# Reading a two-helix binder, edit by edit

The target is a nucleotidyltransferase domain-containing protein from an unclassified Cenarchaeum, and the sequence here may be one domain of it. The binder is a 74-residue minibinder: two helices joined by a glycine-rich loop.

Target sequence: MTSPIDITPYHLQIVQDILRRYLPSGFCVWVFGSRATWATRYSSDLDIAVQGANKLDFDTRLAIDIAFDESELPYTVDIIDLNDIDAKFKQIVDKEKIPLHIDNTK

Starting design: DEEVEEAELAELKRGFRESQDLKQRLFLVRRNGPGSSGDEIRRYRERYRRTKARVLELYRLLRRLIERRRRRQQ

Co-folded model of the target and the binder:
Amino acid sequence: MTSPIDITPYHLQIVQDILRRYLPSGFCVWVFGSRATWATRYSSDLDIAVQGANKLDFDTRLAIDIAFDESELPYTVDIIDLNDIDAKFKQIVDKEKIPLHIDNTK
Amino acid sequence: DEEVEEAELAELKRGFRESQDLKQRLFLVRRNGPGSSGDEIRRYRERYRRTKARVLELYRLLRRLIERRRRRQQ
Repeated sequence: MTSPIDITPYHLQIVQDILRRYLPSGFCVWVFGSRATWATRYSSDLDIAVQGANKLDFDTRLAIDIAFDESELPYTVDIIDLNDIDAKFKQIVDKEKIPLHIDNTK
Repeated sequence: DEEVEEAELAELKRGFRESQDLKQRLFLVRRNGPGSSGDEIRRYRERYRRTKARVLELYRLLRRLIERRRRRQQ
């Protein structure tokens, strides 16, 4: 079956591994933007939305950015916390987002 | 050293908030229809990427400063 998200299986595994390592349990994850709508251009960012009961703490939020920056992914991964965005932006994200399973409830 | 760390942390937090605001504005500009030019979208994207890169650079520097202080205190 083809992935509903415009990302290679190898890159998807990297994304999932990083998120699993750093996200607290109970967080949901989605992809949005061009890779969720299949409007990808060369070097398009990978846009990821996350949400838990509370906003990610600052250190965890930046540690995730560092992990993606240090990864072998050839594009930028942008993390957006749905608990930390304005309503107009959330409307855009909610229209486009597609669930990304990371199995971090172990 | 702690005064420098606090100043760098404050700058980091401000830069992070700025980067988040730019990301949100970029997405809104892309959705505002034909009045939004490719040049405007490109300028917002460029500014966002510069700001994010600076935030990550500052975070790496701050971690090094904190770790160096901890070693001296042990």

Both the structures and the binding outcomes here are computer estimates, and nothing has been measured.

In the starting model, both helices lie against the target. On helix 1, the binder's Leu12, Lys13 and Phe16 rest on the target's Phe58, with Leu62 close by. Further along, the binder's Phe27 sits among the target's Phe32, Phe89 and Ile92. Between these greasy areas lies an acidic patch, the target's Asp45, Asp47 and Asp78, which the binder's Lys23 and Lys52 approach from different helices. Helix 2 continues with the binder's Leu56, Tyr59 and Arg60, near the target's Asp65, Ile66 and Asp69.

Each design below edits the current lead, which is replaced only when a design is predicted to bind better.

## Arg17 to Glu, Leu28 to Lys

Q: On helix 1, the binder's Arg17 pairs with the target's Asp84 but sits near its like-charged Lys55. Leu28 rests on the target's Lys88. What happens when both change?

A: The pair is predicted to impair binding, so the starting design remains the current lead. Lys28 gains a salt bridge with the target's Asp86, but Glu17 holds no steady contact. A likely reason is that an acid at 17 cannot pair with acidic Asp84.

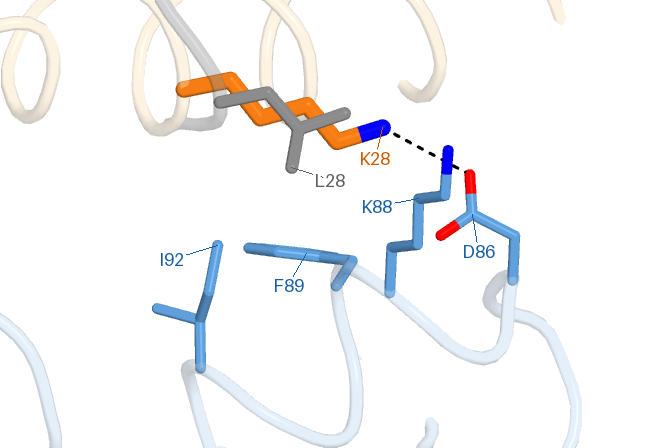
Leu28 to Lys near the target's Asp86, Lys88, Phe89 and Ile92, with the old side chain gray, the new one orange and the target blue. These views use one predicted model apiece and draw its polar contacts as dashes; some don't hold up in repeat predictions, and the text doesn't count them.

## Gln24 to Trp, Phe27 to Leu, Tyr59 to His

Q: The binder's Gln24 touches the target's Ile85 and Phe89, Phe27 touches Phe32, Asp47, Phe89 and Ile92, and Tyr59 on helix 2 touches Leu62 and Ile66. How does the triple edit fare?

A: Predicted binding is weaker, and the current lead stays. Trp24 adds contact with the target's Ile80 and His59 keeps its neighbors, but Leu27 reaches only Phe32, and the binder's Arg17 loses its salt bridge with Asp84. The contacts do not show which edit is to blame.

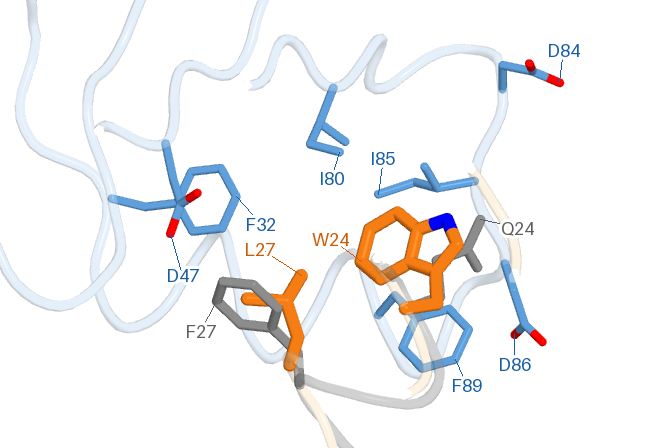
Gln24 to Trp and Phe27 to Leu, beside the target's Phe32, Ile80, Ile85 and Phe89.

## Phe16 to Leu, Gln20 to Glu

Q: The binder's Phe16 lies against the target's Phe58, Arg61 and Leu62. One turn on, Gln20 makes only marginal contact with Arg61, Ile79 and Ile80. Does this pair help?

A: It is expected to hurt badly, and the lead is unchanged. Glu20 gains a salt bridge with the target's Arg61, while Leu16 keeps Phe58 and Arg61 but loses Leu62. Leucine lacks phenylalanine's aromatic ring, which may matter here, though the edits are not separated.

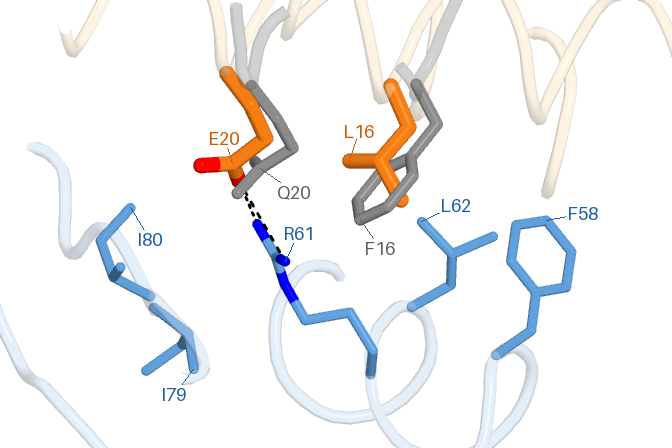
Phe16 to Leu and Gln20 to Glu, facing the target's Phe58, Arg61 and Leu62.

## Leu28 to Ile, Arg49 to His

Q: The binder's Leu28 rests on the target's Lys88, while Arg49, on helix 2, has no lasting contact. What do these edits do?

A: Predicted binding is about level with the current lead, which is kept. Ile28 still touches the target's Lys88, and His49 now meets Thr76. Leucine and isoleucine are similar in size and greasiness, which may be why little changes.

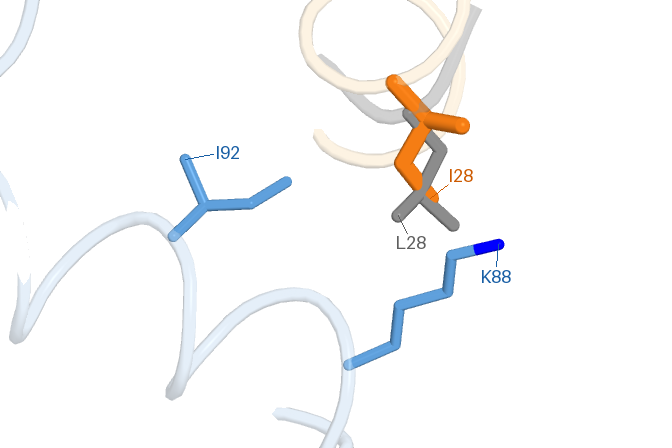
Leu28 to Ile, near the target's Lys88 and Ile92.

## Arg17 to Glu, Lys23 to Arg

Q: The binder's Arg17 pairs with the target's Asp84, and Lys23 forms salt bridges with Asp45, Asp47 and Asp78. What if 17 turns acidic while 23 stays basic?

A: This design is predicted to bind less well and is not carried forward. Arg23 keeps the target's Asp47 and Asp78 but drops Asp45, and Glu17 holds nothing steadily. The lost attraction between position 17 and Asp84 may contribute, as may the lost Asp45 contact.

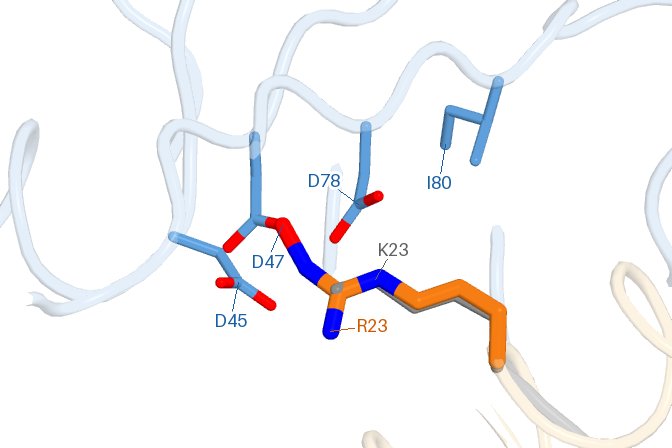
Lys23 to Arg at the target's Asp45, Asp47 and Asp78.

## Lys52 to Leu, Arg63 to Tyr

Q: On helix 2, the binder's Lys52 forms a salt bridge with the target's Asp78 and a hydrogen bond to the backbone of Val77. Arg63 only grazes Ile66. Can both become uncharged?

A: Predicted binding drops sharply, and the lead stands. Leu52 has only a fleeting contact with the target's Asp65, Tyr63 has none that lasts, and the binder's Arg17 loses Asp84. Leucine has no charge to offer Asp78, a plausible part of the loss.

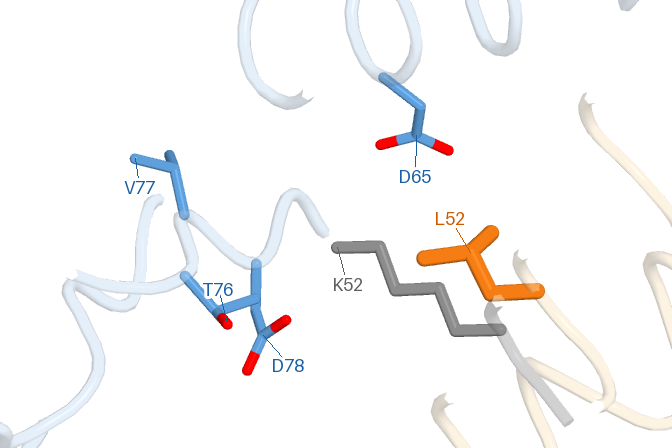
Lys52 to Leu, near the target's Asp65, Val77 and Asp78.

## Phe27 to Leu, Lys52 to Arg

Q: The binder's Phe27 touches the target's Phe32, Asp47, Phe89 and Ile92, while Lys52 holds Asp78 and the backbone of Val77. What follows from a smaller greasy residue at 27 and a different base at 52?

A: The estimate is roughly unchanged, so the current lead stays. Leu27 keeps only the target's Phe32, while Arg52 forms salt bridges with Asp65, Asp69 and Asp78. Arginine preserves the positive charge, which may help hold the design level.

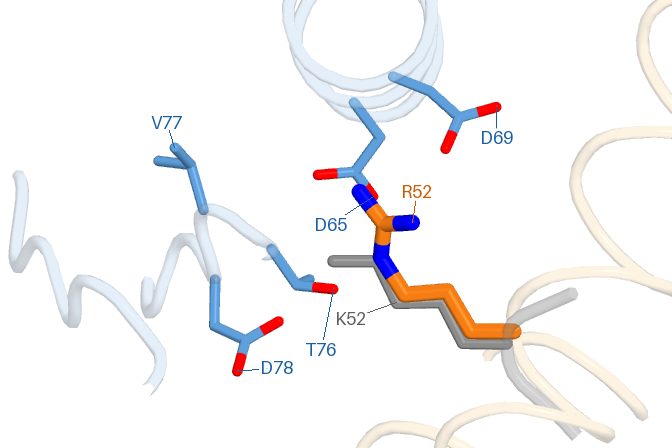
Lys52 to Arg among the target's Asp65, Asp69 and Asp78.

## Lys13 to Ser, Leu56 to Val

Q: The binder's Lys13 lies along the target's Phe58, and Leu56 on helix 2 touches Asp65, Ile66 and Asp69. What does shortening both side chains do?

A: It is expected to hurt binding a great deal, and the lead is retained. Ser13 makes only slight contact with the target's Phe58, and Val56 loses Asp65. Both new side chains are smaller, so lost contact is a reasonable explanation, without saying which edit costs more.

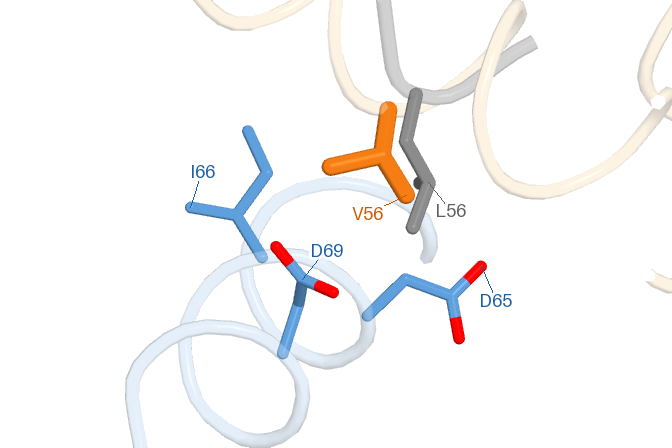
Leu56 to Val beside the target's Asp65, Ile66 and Asp69.

## Gln20 to Asn, Lys23 to Arg, Lys52 to Ala

Q: The binder's Gln20 lightly touches the target's Arg61, Ile79 and Ile80. Lys23 pairs with Asp45, Asp47 and Asp78, and Lys52 also pairs with Asp78. How does this trio perform?

A: Predicted binding is far weaker, and the lead is unchanged. The model finds no placement it trusts, so there are no new contacts to interpret. Alanine removes the charge at 52 that could attract the target's acids, a possible contributor among three edits.

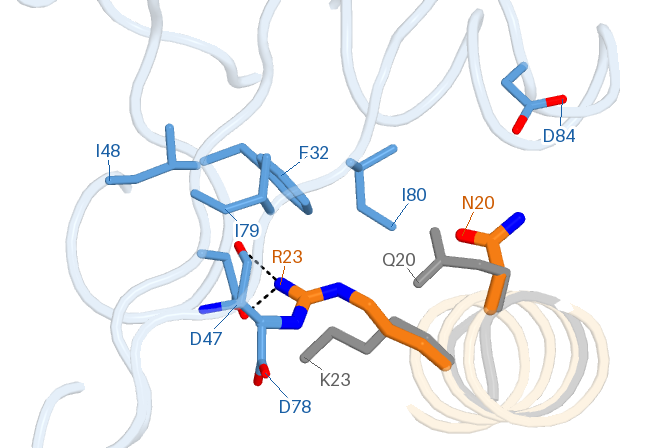
Lys23 to Arg and Gln20 to Asn, near the target's Asp47, Asp78 and Ile80.

## Arg31 to His, Tyr48 to Asn, Leu56 to Met

Q: The binder's Arg31 touches the target's Ile92 and pairs with Glu96. Tyr48 hydrogen-bonds to Asp78, and Leu56 touches Asp65, Ile66 and Asp69. What happens when all three change?

A: The design is predicted to bind much worse and is set aside. His31 keeps Ile92 and a hydrogen bond to the target's Glu96, but Asn48 has no stable partner and Met56 loses Asp65. Lost contacts at 48 and 56 may both matter.

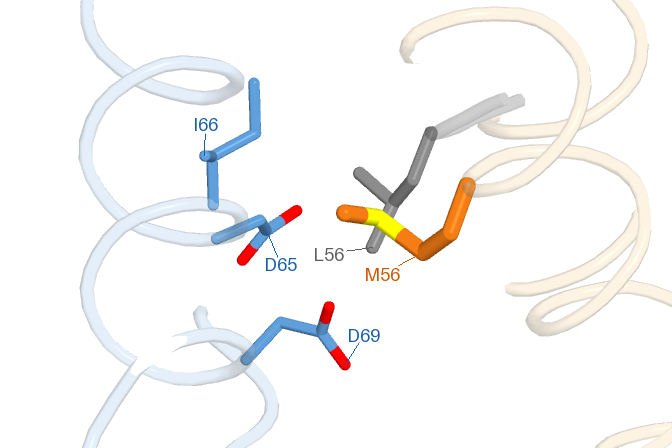
Leu56 to Met against the target's Asp65, Ile66 and Asp69.

## Leu12 to Val, Asp21 to Arg

Q: The binder's Leu12 touches the target's Phe58 and Leu62, and Asp21 makes no steady contact. What do a smaller greasy residue and a reversed charge do?

A: Together they are predicted to improve binding, and this design becomes the current lead. Val12 keeps the target's Phe58 but not Leu62, Arg21 still has no partner, and the binder's Tyr59 gains a hydrogen bond to Asp59. The contacts do not clearly explain the gain, nor assign it to either edit.

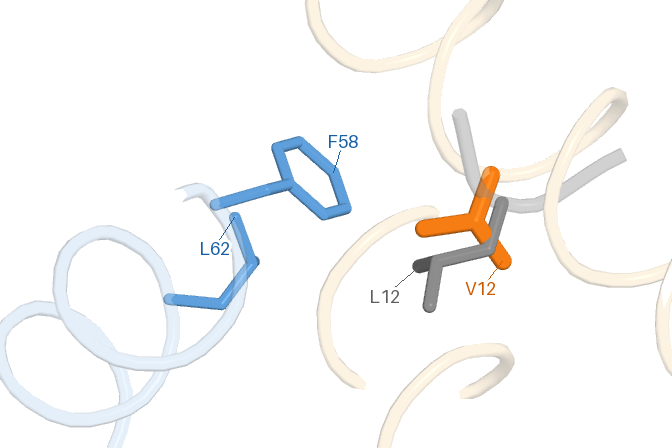
Leu12 to Val, near the target's Phe58 and Leu62.

## Gly15 to Leu, Arg31 to Asp, Tyr48 to Gln

Q: The binder's Gly15 has no steady target contact, Arg31 touches Ile92 and pairs with Glu96, and Tyr48 hydrogen-bonds to Asp78. What does this trio do to the new lead?

A: Predicted binding is stronger again, and this design takes over as the current lead. Leu15 still has no target contact, and Asp31 and Gln48 keep only faint ones. Meanwhile the binder's Arg30 picks up a salt bridge with the target's Glu96, which may offset the charge lost at 31.

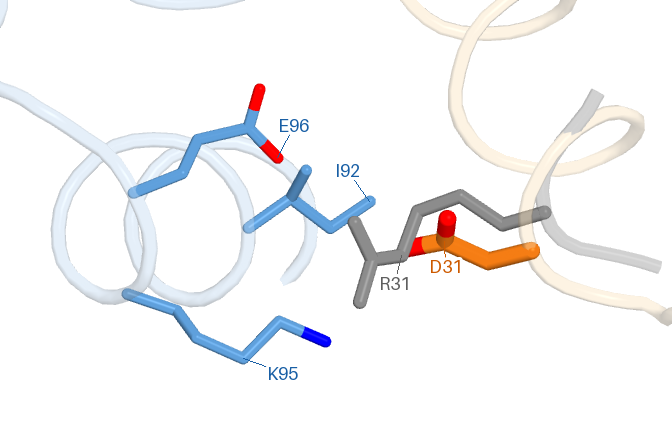
Arg31 to Asp, near the target's Ile92, Lys95 and Glu96.

## Val12 to Glu, Phe16 to Val, Leu28 to Ile

Q: In the current lead, the binder's Val12 and Phe16 sit on the target's Phe58, Phe16 also reaching Arg61 and Leu62, while Leu28 touches Ile92. What happens when these three change?

A: Binding is predicted to fall steeply, and the lead holds. No trustworthy placement emerges, so contacts cannot be compared. A charged glutamate suits the target's greasy Phe58 poorly, and valine lacks phenylalanine's ring; either could contribute.

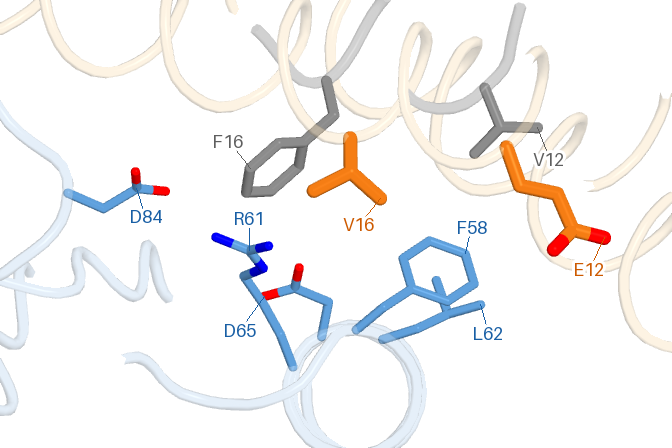
Phe16 to Val and Val12 to Glu, near the target's Phe58, Arg61 and Leu62.

## Gln24 to Ser, Leu28 to Ile

Q: The binder's Gln24 now hydrogen-bonds to the target's Asp86 and touches Phe89, while Leu28 touches Ile92. Do smaller or reshaped side chains matter?

A: Little difference is predicted, and the lead is kept. Ser24 retains both of its target contacts. Ile28 shifts to Lys88, while the binder's Asp31 picks up Ile92. Serine is still polar, which fits its continued bond to Asp86.

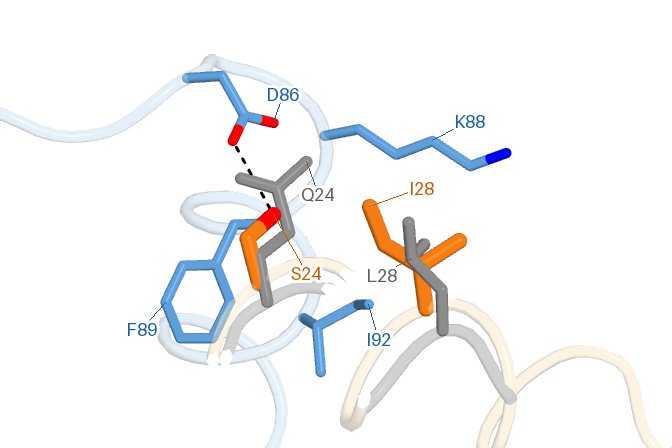
Gln24 to Ser and Leu28 to Ile, around the target's Asp86, Lys88, Phe89 and Ile92.

## Phe16 to His, Gln24 to Ser, Arg25 to Leu

Q: The binder's Phe16 touches the target's Phe58, Arg61 and Leu62, Gln24 meets Asp86 and Phe89, and Arg25 has no steady contact. What does this combination do?

A: The prediction barely moves, and the current lead remains. His16 keeps the target's Phe58 and Arg61, Ser24 keeps Phe89 but not Asp86, and Leu25 adds nothing lasting. Histidine is also aromatic, which may explain why it is tolerated at 16.

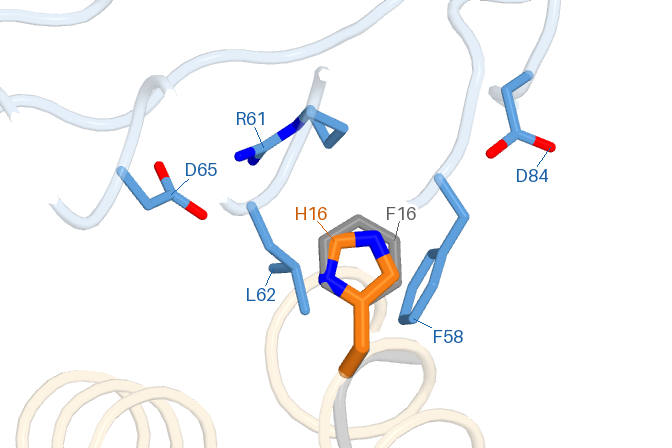
Phe16 to His, against the target's Phe58, Arg61 and Leu62.

## Lys23 to His, Gln24 to Ser, Arg30 to Asn

Q: The binder's Lys23 pairs with the target's Asp45, Asp47 and Asp78, Gln24 meets Asp86 and Phe89, and Arg30 pairs with Glu96. What if all three are replaced?

A: This is expected to hurt severely, and the lead is unchanged. The predicted pose is too uncertain to yield contacts. Weaker positive charge opposite the target's acids, at 23 and 30, is a plausible cause.

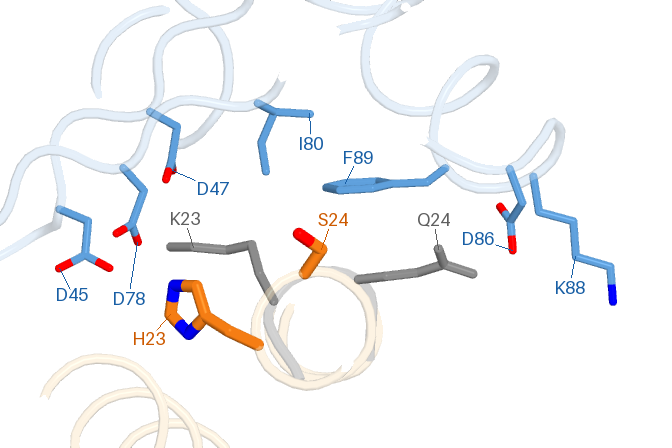
Lys23 to His and Gln24 to Ser, laid onto the earlier design's pose near the target's Asp45, Asp47, Asp78 and Phe89.

## Gln24 to Ser, Gln48 to His

Q: The binder's Gln24 meets the target's Asp86 and Phe89, while Gln48 only brushes Asp45 and Asp78. Does either position need its glutamine?

A: Predicted binding stays about the same, so the lead does too. Ser24 keeps the target's Phe89, His48 still grazes Asp78, and the binder's Arg17 regains its salt bridge with Asp84. With such light contact at 48, a small effect is unsurprising.

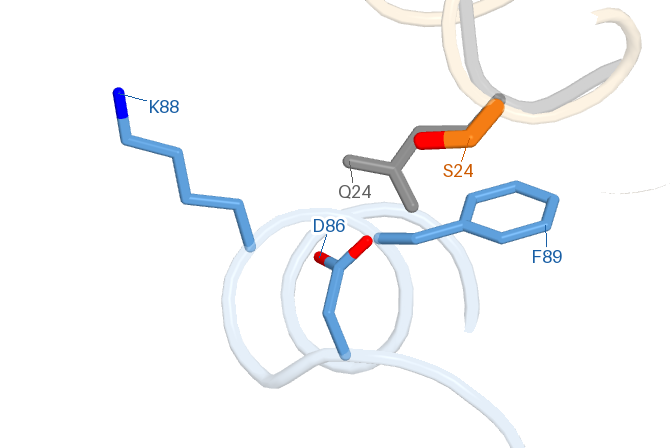
Gln24 to Ser, near the target's Asp86, Lys88 and Phe89.

## Gln24 to Thr, Phe27 to Gln, Arg49 to Gln

Q: The binder's Gln24 meets the target's Asp86 and Phe89. Phe27 touches Phe32, Gly33, Asp47, Phe89 and Ile92, and Arg49 pairs with Asp45 and hydrogen-bonds to the backbone of Ser43. What does this set do?

A: It is predicted to impair binding, leaving the lead in place. Thr24 and Gln27 each keep only the target's Phe89, while Gln49 hydrogen-bonds to Asp45 and Thr76. Polar glutamine is probably a poor match for the greasy surroundings of 27.

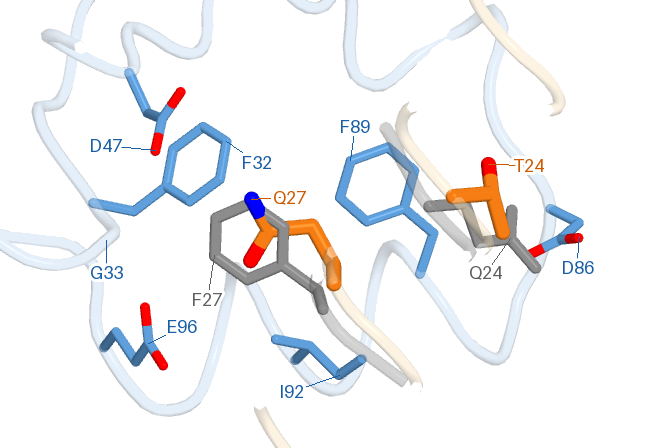
Phe27 to Gln and Gln24 to Thr, among the target's Phe32, Asp47, Phe89 and Ile92.

## Phe16 to Asn, Lys23 to Asn, Gln24 to Met

Q: The binder's Phe16 touches the target's Phe58, Arg61 and Leu62, Lys23 pairs with Asp45, Asp47 and Asp78, and Gln24 meets Asp86 and Phe89. What follows from these edits?

A: Predicted binding is weaker, and the current lead stays. Asn16 keeps only the target's Phe58, Asn23 has glancing contacts, and Met24 keeps Phe89. Uncharged asparagine cannot form lysine's salt bridges, a likely part of the loss.

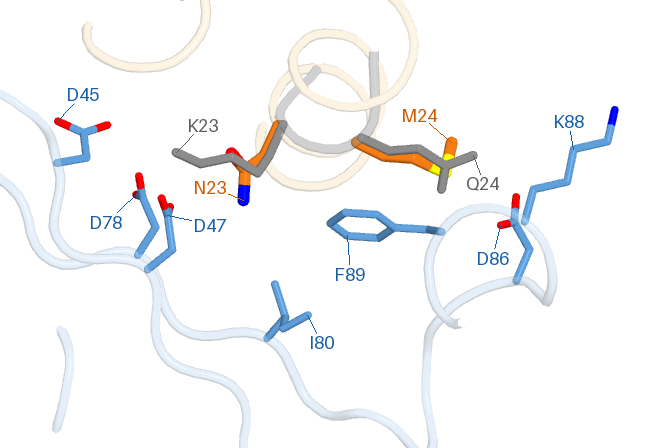
Lys23 to Asn and Gln24 to Met, near the target's Asp45, Asp47, Asp78 and Phe89.

## The overall best

The best design carries Leu12 to Val, Gly15 to Leu, Asp21 to Arg, Arg31 to Asp and Tyr48 to Gln. Its predicted binding is far stronger than the starting design's, with a confidently modelled interface.

Final design: DEEVEEAELAEVKRLFRESQRLKQRLFLVRDNGPGSSGDEIRRYRERQRRTKARVLELYRLLRRLIERRRRRQQ

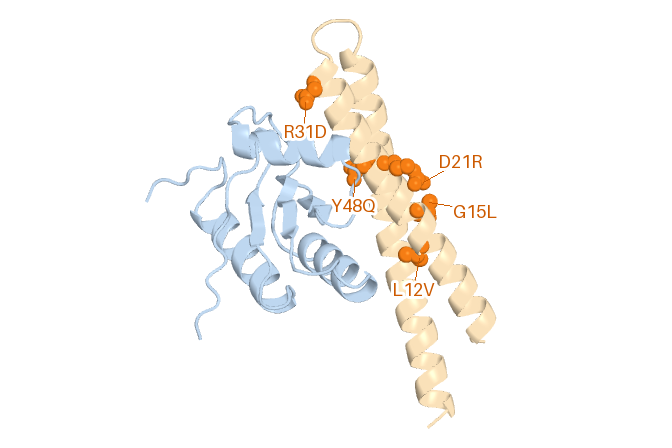
The whole final complex, target pale blue and binder pale orange, with the side chains that differ from the start as orange spheres.

## What this target wants from a binder

The predictions favor greasy contact at both ends of helix 1. Near the target's Phe58, position 12 suits valine, while glutamate appears in a far weaker design. Position 16 seems to want an aromatic: histidine holds level, whereas leucine, valine and asparagine all sit in losing combinations. Near the target's Phe32, Phe89 and Ile92, position 27 favors a greasy side chain. Phenylalanine is the safest choice, since leucine's results are mixed and glutamine's design loses. Position 28 accepts leucine or isoleucine in level designs.

Between them, the target's acids call for positive charge. Lysine at 23 is best kept, as every design replacing it is predicted to be weaker, though never by that edit alone. At 52, lysine or arginine looks suitable; leucine and alanine do not. On the rest of helix 2, leucine at 56 is favored over valine or methionine, again with other edits in play.

Some positions are forgiving. Serine at 24 is tolerated in three level designs, and 48 accepts glutamine or histidine. Aspartate at 31 works in a lead where Arg30 reaches the target's Glu96. What to avoid is acid at 12 or 17, polar residues in the greasy contacts, and loss of positive charge opposite the target's aspartates.